Side-chain replacements in a minibinder against ribosomal protein uL22

Target, large ribosomal subunit protein uL22 (Terrabacteria group): MEVKAIIKGVRISPIKLRLTADMIRGKSVSEAKNIVNNYNSKPARIIKKALDSVVANAVNNNKLDENKLYVKEVRIDMGQVLKRRVPGSRGSIDKNDHRTSHVVIVVDEK

Starting binder, 70 residues: SDDDEEFTIIIEAPLPEGKAKDLTEEEKQKIADNIRRVLEKDKDVRPVATVEPGEDPNEYIVIITITLYN

The two are predicted to dock like this:
């Protein structure tokens, strides 16, 4: 039984989010919580809240055993970029674009 | 502060029995409260949680708005 958490439109670069995501992928929920608690960074705080939310739902609403939960999947996707066409503006993702990342966390019982 | 930010977290979860469209308001509140109470333990977080049916009739969605304070 999978439970998924999605954060859309995070204004943090995918590279920074992937550092934290890579550290928790495949870990038990207990290990993943320890990892994100030891990092004092904005990407880690955001991922921590998504992890806490999905685990709270899995345990309290789906009645899963927290001791069997693990992080089955973590994906950081580049979100849609709405480009504006203005004279002299080209291709720079940091200029007139709204950069977003999507964070997907899936937990499951082992 | 520079860390203040509002985020939306969407939980997609299976409903073990019945259809999500048939959840009562009391059932939705209980589902939301079971997540909100955990998040509220962090005094720097003010979660608001609501429940909606998912695209799959056997799934529900929890929409959680969180403000992170510095």
């Amino acid at each position: 039984m999978e439970v998924k958490a999605i954060i859309k439109g995070v204004r943090i670069s995918p590279i920074k989010l992937r550092l934290t995501a890579d550290m928790i992928r495949g870990k038990s929920v207990s290990e993943a919580k320890n990892i994100v608690n030891n990092y004092n960074s904005k990407p880690a705080r955001i991922i921590k809240k998504a992890l806490d939310s999905v685990v709270a739902n899995a345990v309290n609403n789906n009645k899963l055993d927290e001791n069997k939960l693990y992080v089955k999947e973590v994906r950081i996707d580049m979100g849609q970029v709405l480009k504006r066409r203005v004279p002299g503006s080209r291709g720079s993702i940091d200029k007139n674009d709204h950069r977003t990342s999507h964070v997907v966390i899936v937990v499951d019982e082992k | 502060s520079d860390d203040d930010e509002e985020f939306t977290i969407i939980i997609e979860a299976p409903l073990p029995e019945g259809k999500a469209k048939d959840l009562t308001e009391e059932e939705k509140q209980k589902i939301a409260d079971n997540i909100r109470r955990v998040l509220e333990k962090d005094k720097d977080v003010r979660p608001v949680a609501t429940v909606e049916p998912g695209e799959d009739p056997n799934e529900y969605i929890v929409i959680i708005t969180i403000t992170l304070y510095n």

The site comprised the target's N-terminal strand and a helical face running from K42 to N62. The binder's first strand paired with the target strand, placing binder I9 and I11 between that strand and the helix, while the binder's helix lay against target S53 to N61. All structures and binding outcomes were computational estimates, and none was measured. Each mutant was built on the running best, and replaced positions always refer to the binder.

Mutant 1 combined F to W at position 7, I to A at position 9 and N to T at position 34. The original residues touched target I46, I7/K49/A50 and N60/N61, respectively. The calculation strongly disfavored it. The alanine no longer reached the target helix, and the strand pairing slipped by two residues, suggesting that side-chain fit helped set the register.

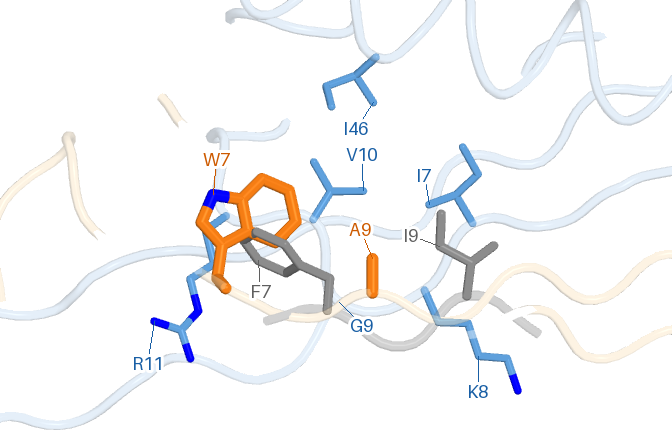
F to W at position 7 and I to A at position 9 (old gray, new orange) near target I7, V10 and I46 (blue), with the old binder overlaid on the new pose. Dashes in these pictures mark polar contacts in a single prediction; the text follows the consensus of the predictions, so the two can differ.

Mutant 2 carried F to L at position 7, E to Q at position 12 and V to Q at position 45, previously against target I46, K4/I6 and K49, respectively. It was a better predicted binder and became the running best. Binder Q12 kept the backbone hydrogen bond to target K4 without the salt bridge. All three positions lost contacts, leaving the gain unexplained.

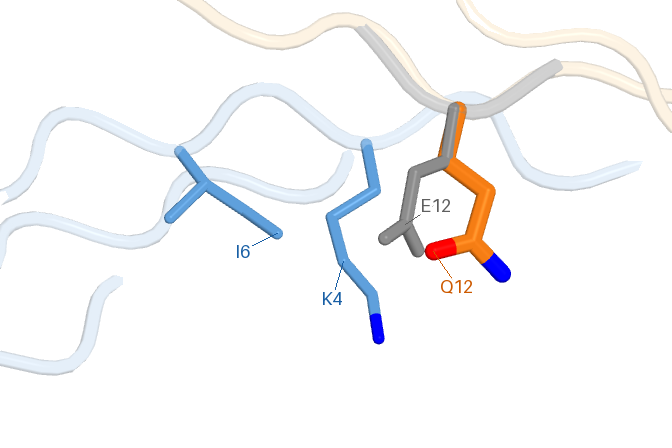
E to Q at position 12, beside target K4 and I6.

Mutant 3 introduced A to I at position 13, D to E at position 42 and L to D at position 68. The alanine had only grazed the target, the aspartate paired with target K48/K49, and the leucine rested on target K42/R45/I46. The set was predicted to be very harmful. Binder I13 reached target A5, S53 and N57 in a shifted register, while E42 lost the salt bridges and D68 disengaged. Added bulk and lost anchoring may both have contributed.

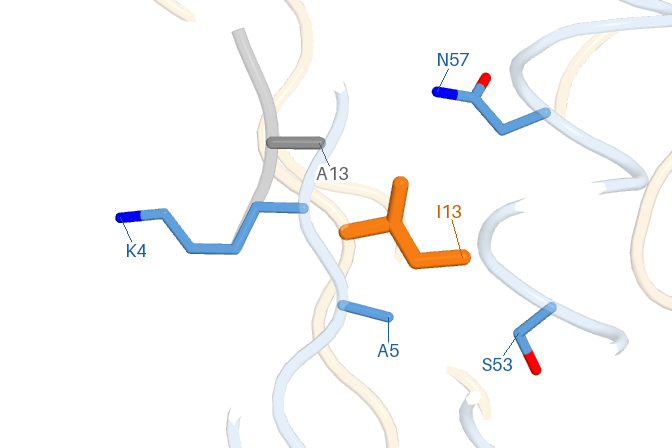
A to I at position 13, near target A5, S53 and N57, with the old binder overlaid on the new pose.

Mutant 4 made Q to E at position 12, A to V at position 13 and K to Y at position 30. The glutamine had paired with target K4, and the others made only glancing contacts. A much weaker binder was expected. The salt bridge to target K4 returned, but binder I9 and I11 lost packing, which probably mattered more.

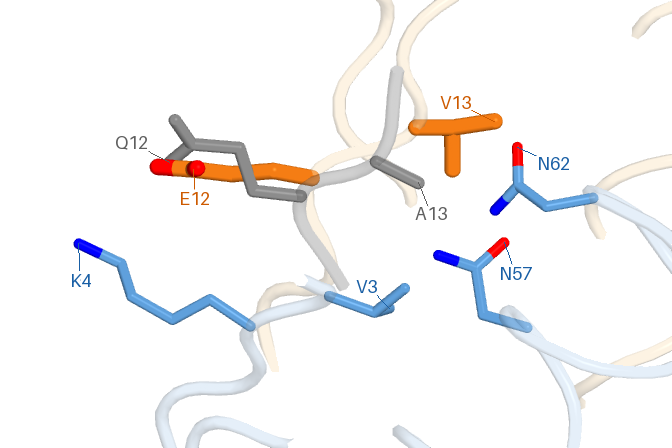
Q to E at position 12 and A to V at position 13, near target K4 and N57.

Mutant 5 paired L to F at position 7, where leucine skimmed target I7/I46, with A to I at position 49, outside the interface. It was predicted to be harmless but no improvement, and was not kept. The ring met target I46, perhaps offsetting packing lost by binder I11 and I35.

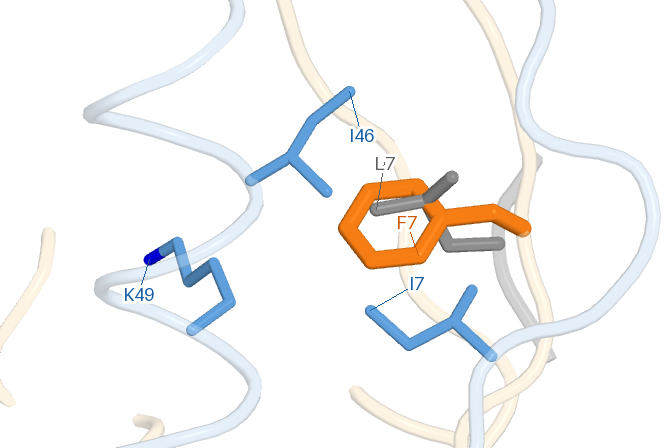
L to F at position 7, near target I7 and I46.

Mutant 6 contained I to F at position 11, L to T at position 39 and Y to F at position 60. The isoleucine had nestled among target A5/S53/V54/N57, the leucine brushed target D52/S53, and the tyrosine hydrogen-bonded to target N57. These replacements were predicted to destabilize the complex greatly. Binder F11 kept the same neighbors, but F60, lacking a hydroxyl, lost target N57. Crowding or the missing bond could have been responsible.

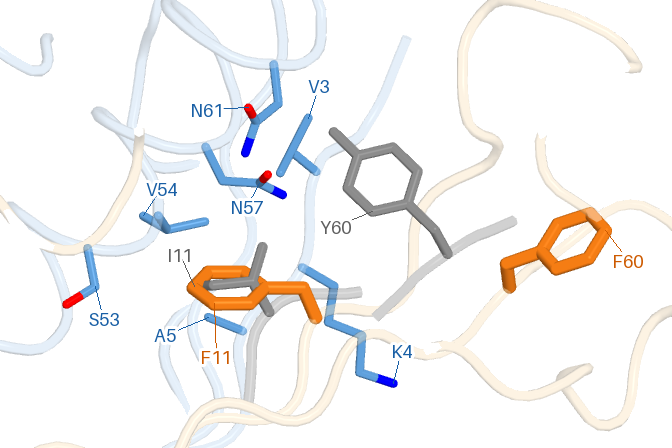
I to F at position 11 and Y to F at position 60, near target A5, V54 and N57.

Mutant 7 comprised K to L at position 30, I to L at position 35 and D to E at position 44. Only the isoleucine had substantial contacts, with target S53/A56/N57. The calculation was indifferent, and the running best stood. Binder L35 still covered target A56 and N57, apparently an adequate substitute.

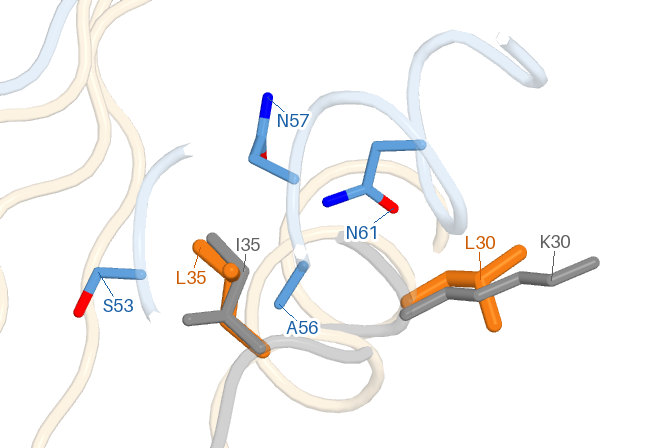
I to L at position 35 and K to L at position 30, near target A56, N57 and N61.

Mutant 8 joined P to Y at position 47, previously without a steady partner, and I to F at position 66, which lay against target K49. The pair was predicted to be helpful and was carried forward. Binder Y47 hydrogen-bonded to target K49 while F66 leaned on it, plausibly suiting both the lysine's polar tip and its hydrocarbon stem.

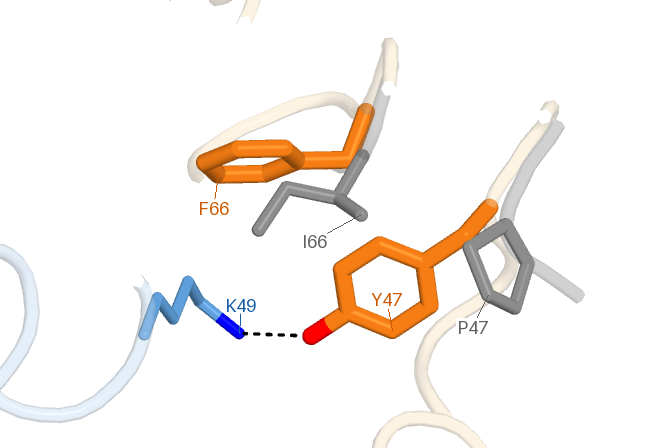
I to F at position 66 and P to Y at position 47, around target K49.

Mutant 9 had V to L at position 38, Y to R at position 47 and Y to H at position 69, which had contacted target A56, K49 and R45, respectively. It was a poorer predicted binder. Positions 38 and 69 kept their partners, but the arginine made no lasting contact, possibly because target K49 repelled it.

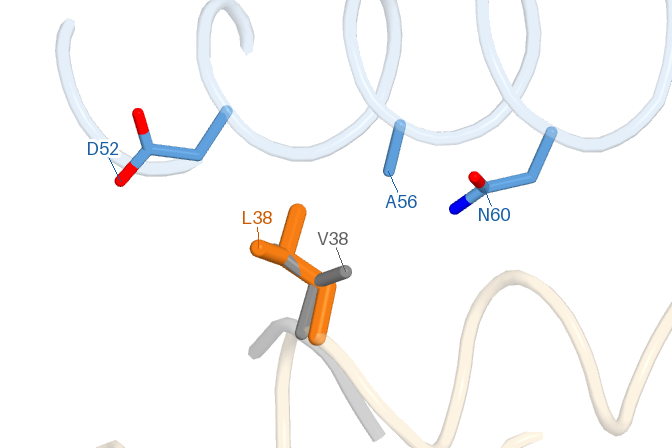
V to L at position 38, near target D52, A56 and N60.

Mutant 10 combined E to M at position 5, L to E at position 7, F to L at position 66 and L to A at position 68. Their target partners had been R11/K42, V10, K49 and K42/R45/I46, respectively. It was heavily disfavored by the calculation. Binder E7 gained a salt bridge to target K49, but position 5 lost its own and positions 66 and 68 detached, probably a poor exchange.

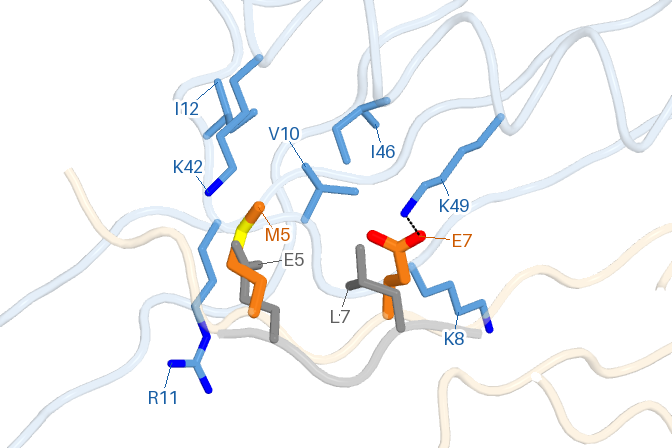
E to M at position 5 and L to E at position 7, near target K42, I46 and K49.

Mutant 11 introduced E to W at position 5, formerly against target R11/K42, and I to W at position 11, formerly among target A5/S53/V54/N57. It was expected to be a far weaker binder. Binder W5 lay on target R11, K42 and I46, but W11 touched only target K4 and the neighboring backbone bond broke. Tryptophan seemed too large for the isoleucine's pocket.

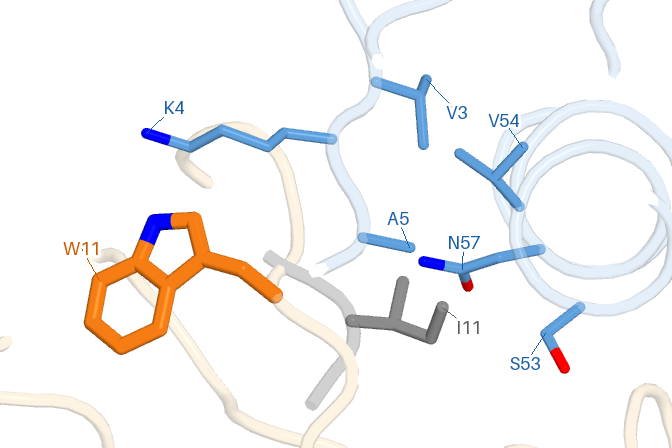
I to W at position 11, near target K4, A5 and V54.

Mutant 12 carried E to V at position 5, I to S at positions 9 and 11, and N to W at position 70. The glutamate had engaged target R11/K42, the isoleucines bridged the target's strand and helix, and the asparagine grazed target K42/R45. Severe destabilization was predicted. The serines hydrogen-bonded to target S53 and N57 and the tryptophan covered target K42/R45, apparently too little to repay the lost hydrophobic burial and salt bridge.

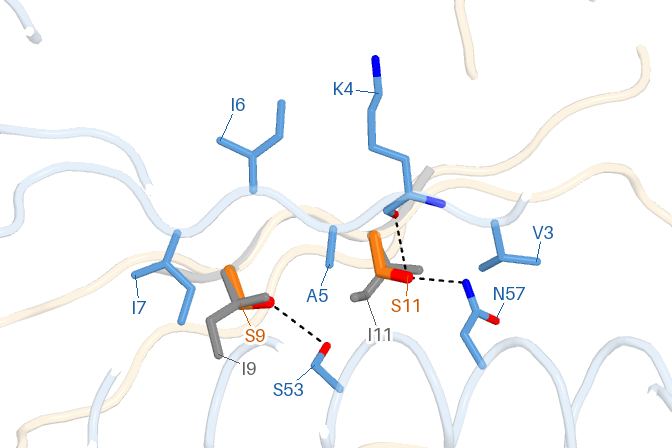
I to S at positions 9 and 11, near target S53 and N57.

Mutant 13 made Q to W at position 12, N to R at position 34 and Y to F at position 47, previously hydrogen-bonded to target K4, N60/N61 and K49, respectively. The calculation disfavored it. Binder W12 preserved strand pairing, F47 lost its bond, and R34 approached target K63, where charge repulsion may have contributed.

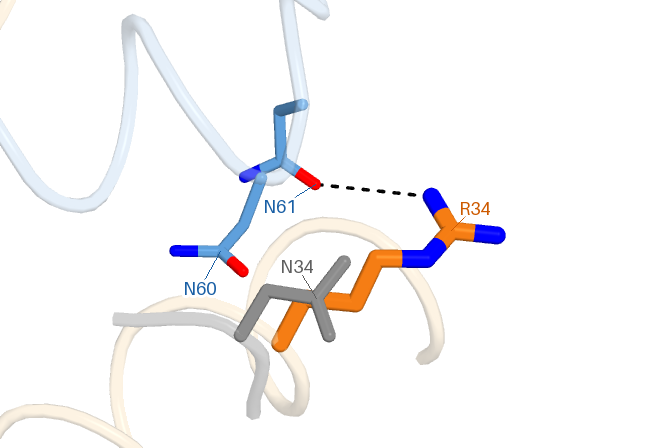
N to R at position 34, beside target N60 and N61.

Mutant 14 contained L to F at position 7, E to D at position 17, Y to F at position 47 and F to M at position 66. The leucine had touched target V10, both aromatics met target K49, and the glutamate had no partner. Expected to be a stronger binder, it became the running best. Binder F7 spanned target I7 and I46, M66 retained target K49, and binder I9 regained target A50. Improved packing probably outweighed the lost tyrosine bond, although phenylalanine at position 7 had brought no net gain in mutant 5.

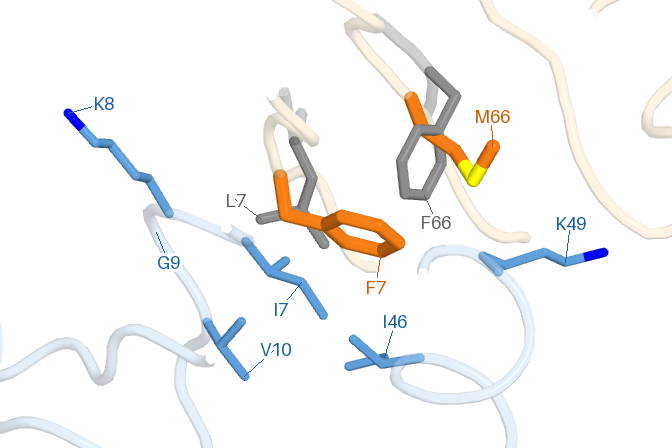
L to F at position 7 and F to M at position 66, near target I7, I46 and K49.

Mutant 15 comprised E to D at position 6, I to P at position 9 and Q to F at position 45. The old residues skimmed target G9, rested on target K49/A50 and hydrogen-bonded to target K49, respectively. It was a far poorer predicted binder. The proline touched only target I7, and binder T8 lost its backbone bond to target K8, consistent with proline distorting the strand.

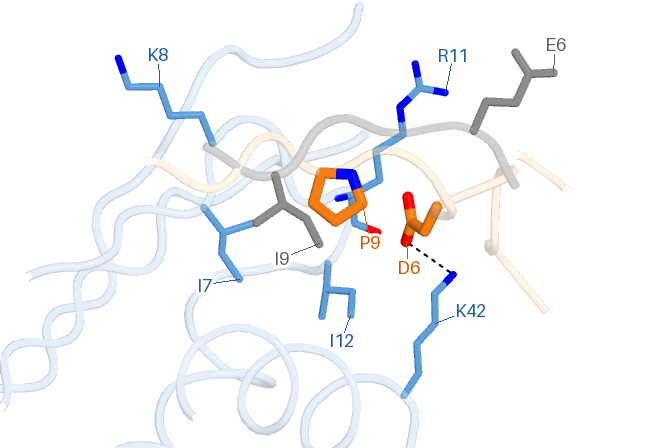
I to P at position 9 and E to D at position 6, near target I7 and R11, with the old binder overlaid on the new pose.

Mutant 16 had T to V at position 8, I to P at position 9 and R to V at position 37, whose target contacts had been the K8 backbone, K49/A50 and, faintly, N60. The combination was predicted to be highly harmful. Positions 8 and 9 kept only marginal contact and binder F7 left target I46, again suggesting a disrupted strand.

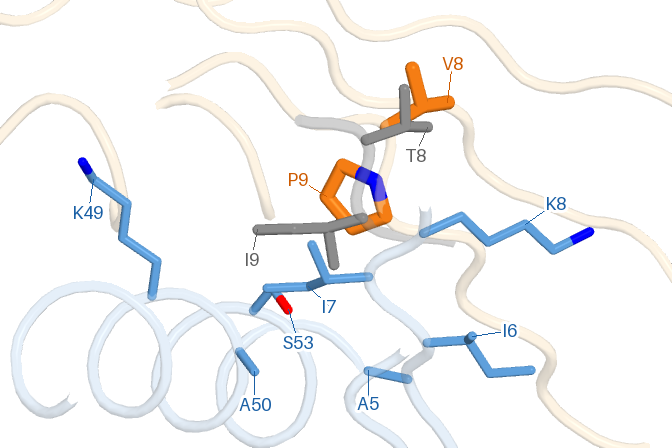
I to P at position 9 and T to V at position 8, near target I6, I7 and K8.

Mutant 17 paired I to V at position 9, against target K49/A50, with D to A at position 44, salt-bridged to target R45/K49. The calculation strongly disfavored it. The valine reached only target I7, and the alanine formed no bridges. Either loss could have accounted for the result.

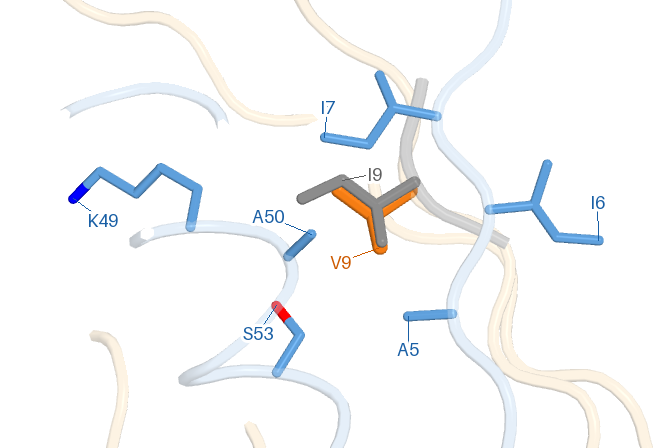
I to V at position 9, near target I7, K49 and A50.

The overall best was mutant 14, a far better predicted binder than the start. It retained Q12, D17, Q45, F47 and M66, with position 7 restored to phenylalanine.

Final binder: SDDDEEFTIIIQAPLPDGKAKDLTEEEKQKIADNIRRVLEKDKDQRFVATVEPGEDPNEYIVIITMTLYN

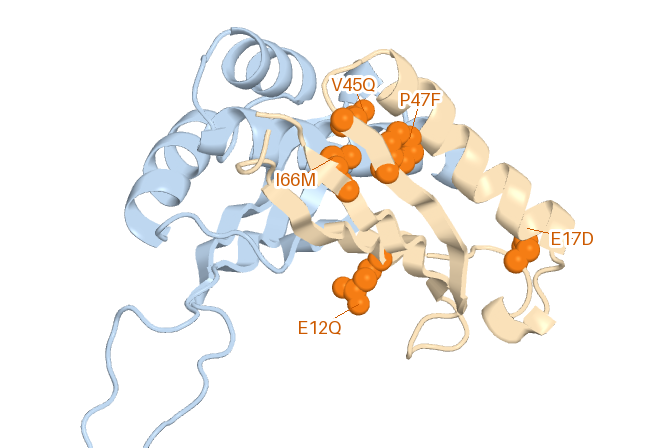
The final complex, with the target pale blue, the binder pale orange and side chains differing from the start as orange spheres.

The predictions favored a binder strand paired with target K4, I6 and K8, with isoleucines at positions 9 and 11 reaching the target helix and phenylalanine at position 7 against target I46. Every mutant that replaced either isoleucine fared much worse, though always alongside other replacements. Favored designs also held binder N34 and Y60 against the target's asparagines, and met target R45, K48 and K49 with acidic residues at positions 42 and 44 and sizable hydrophobic ones at 66 and 68. The predictions argued against smaller residues or proline at position 9, aromatics or serine at 11, added bulk at 13, arginine at 34 or 47, and trading hydrophobic packing for new polar contacts.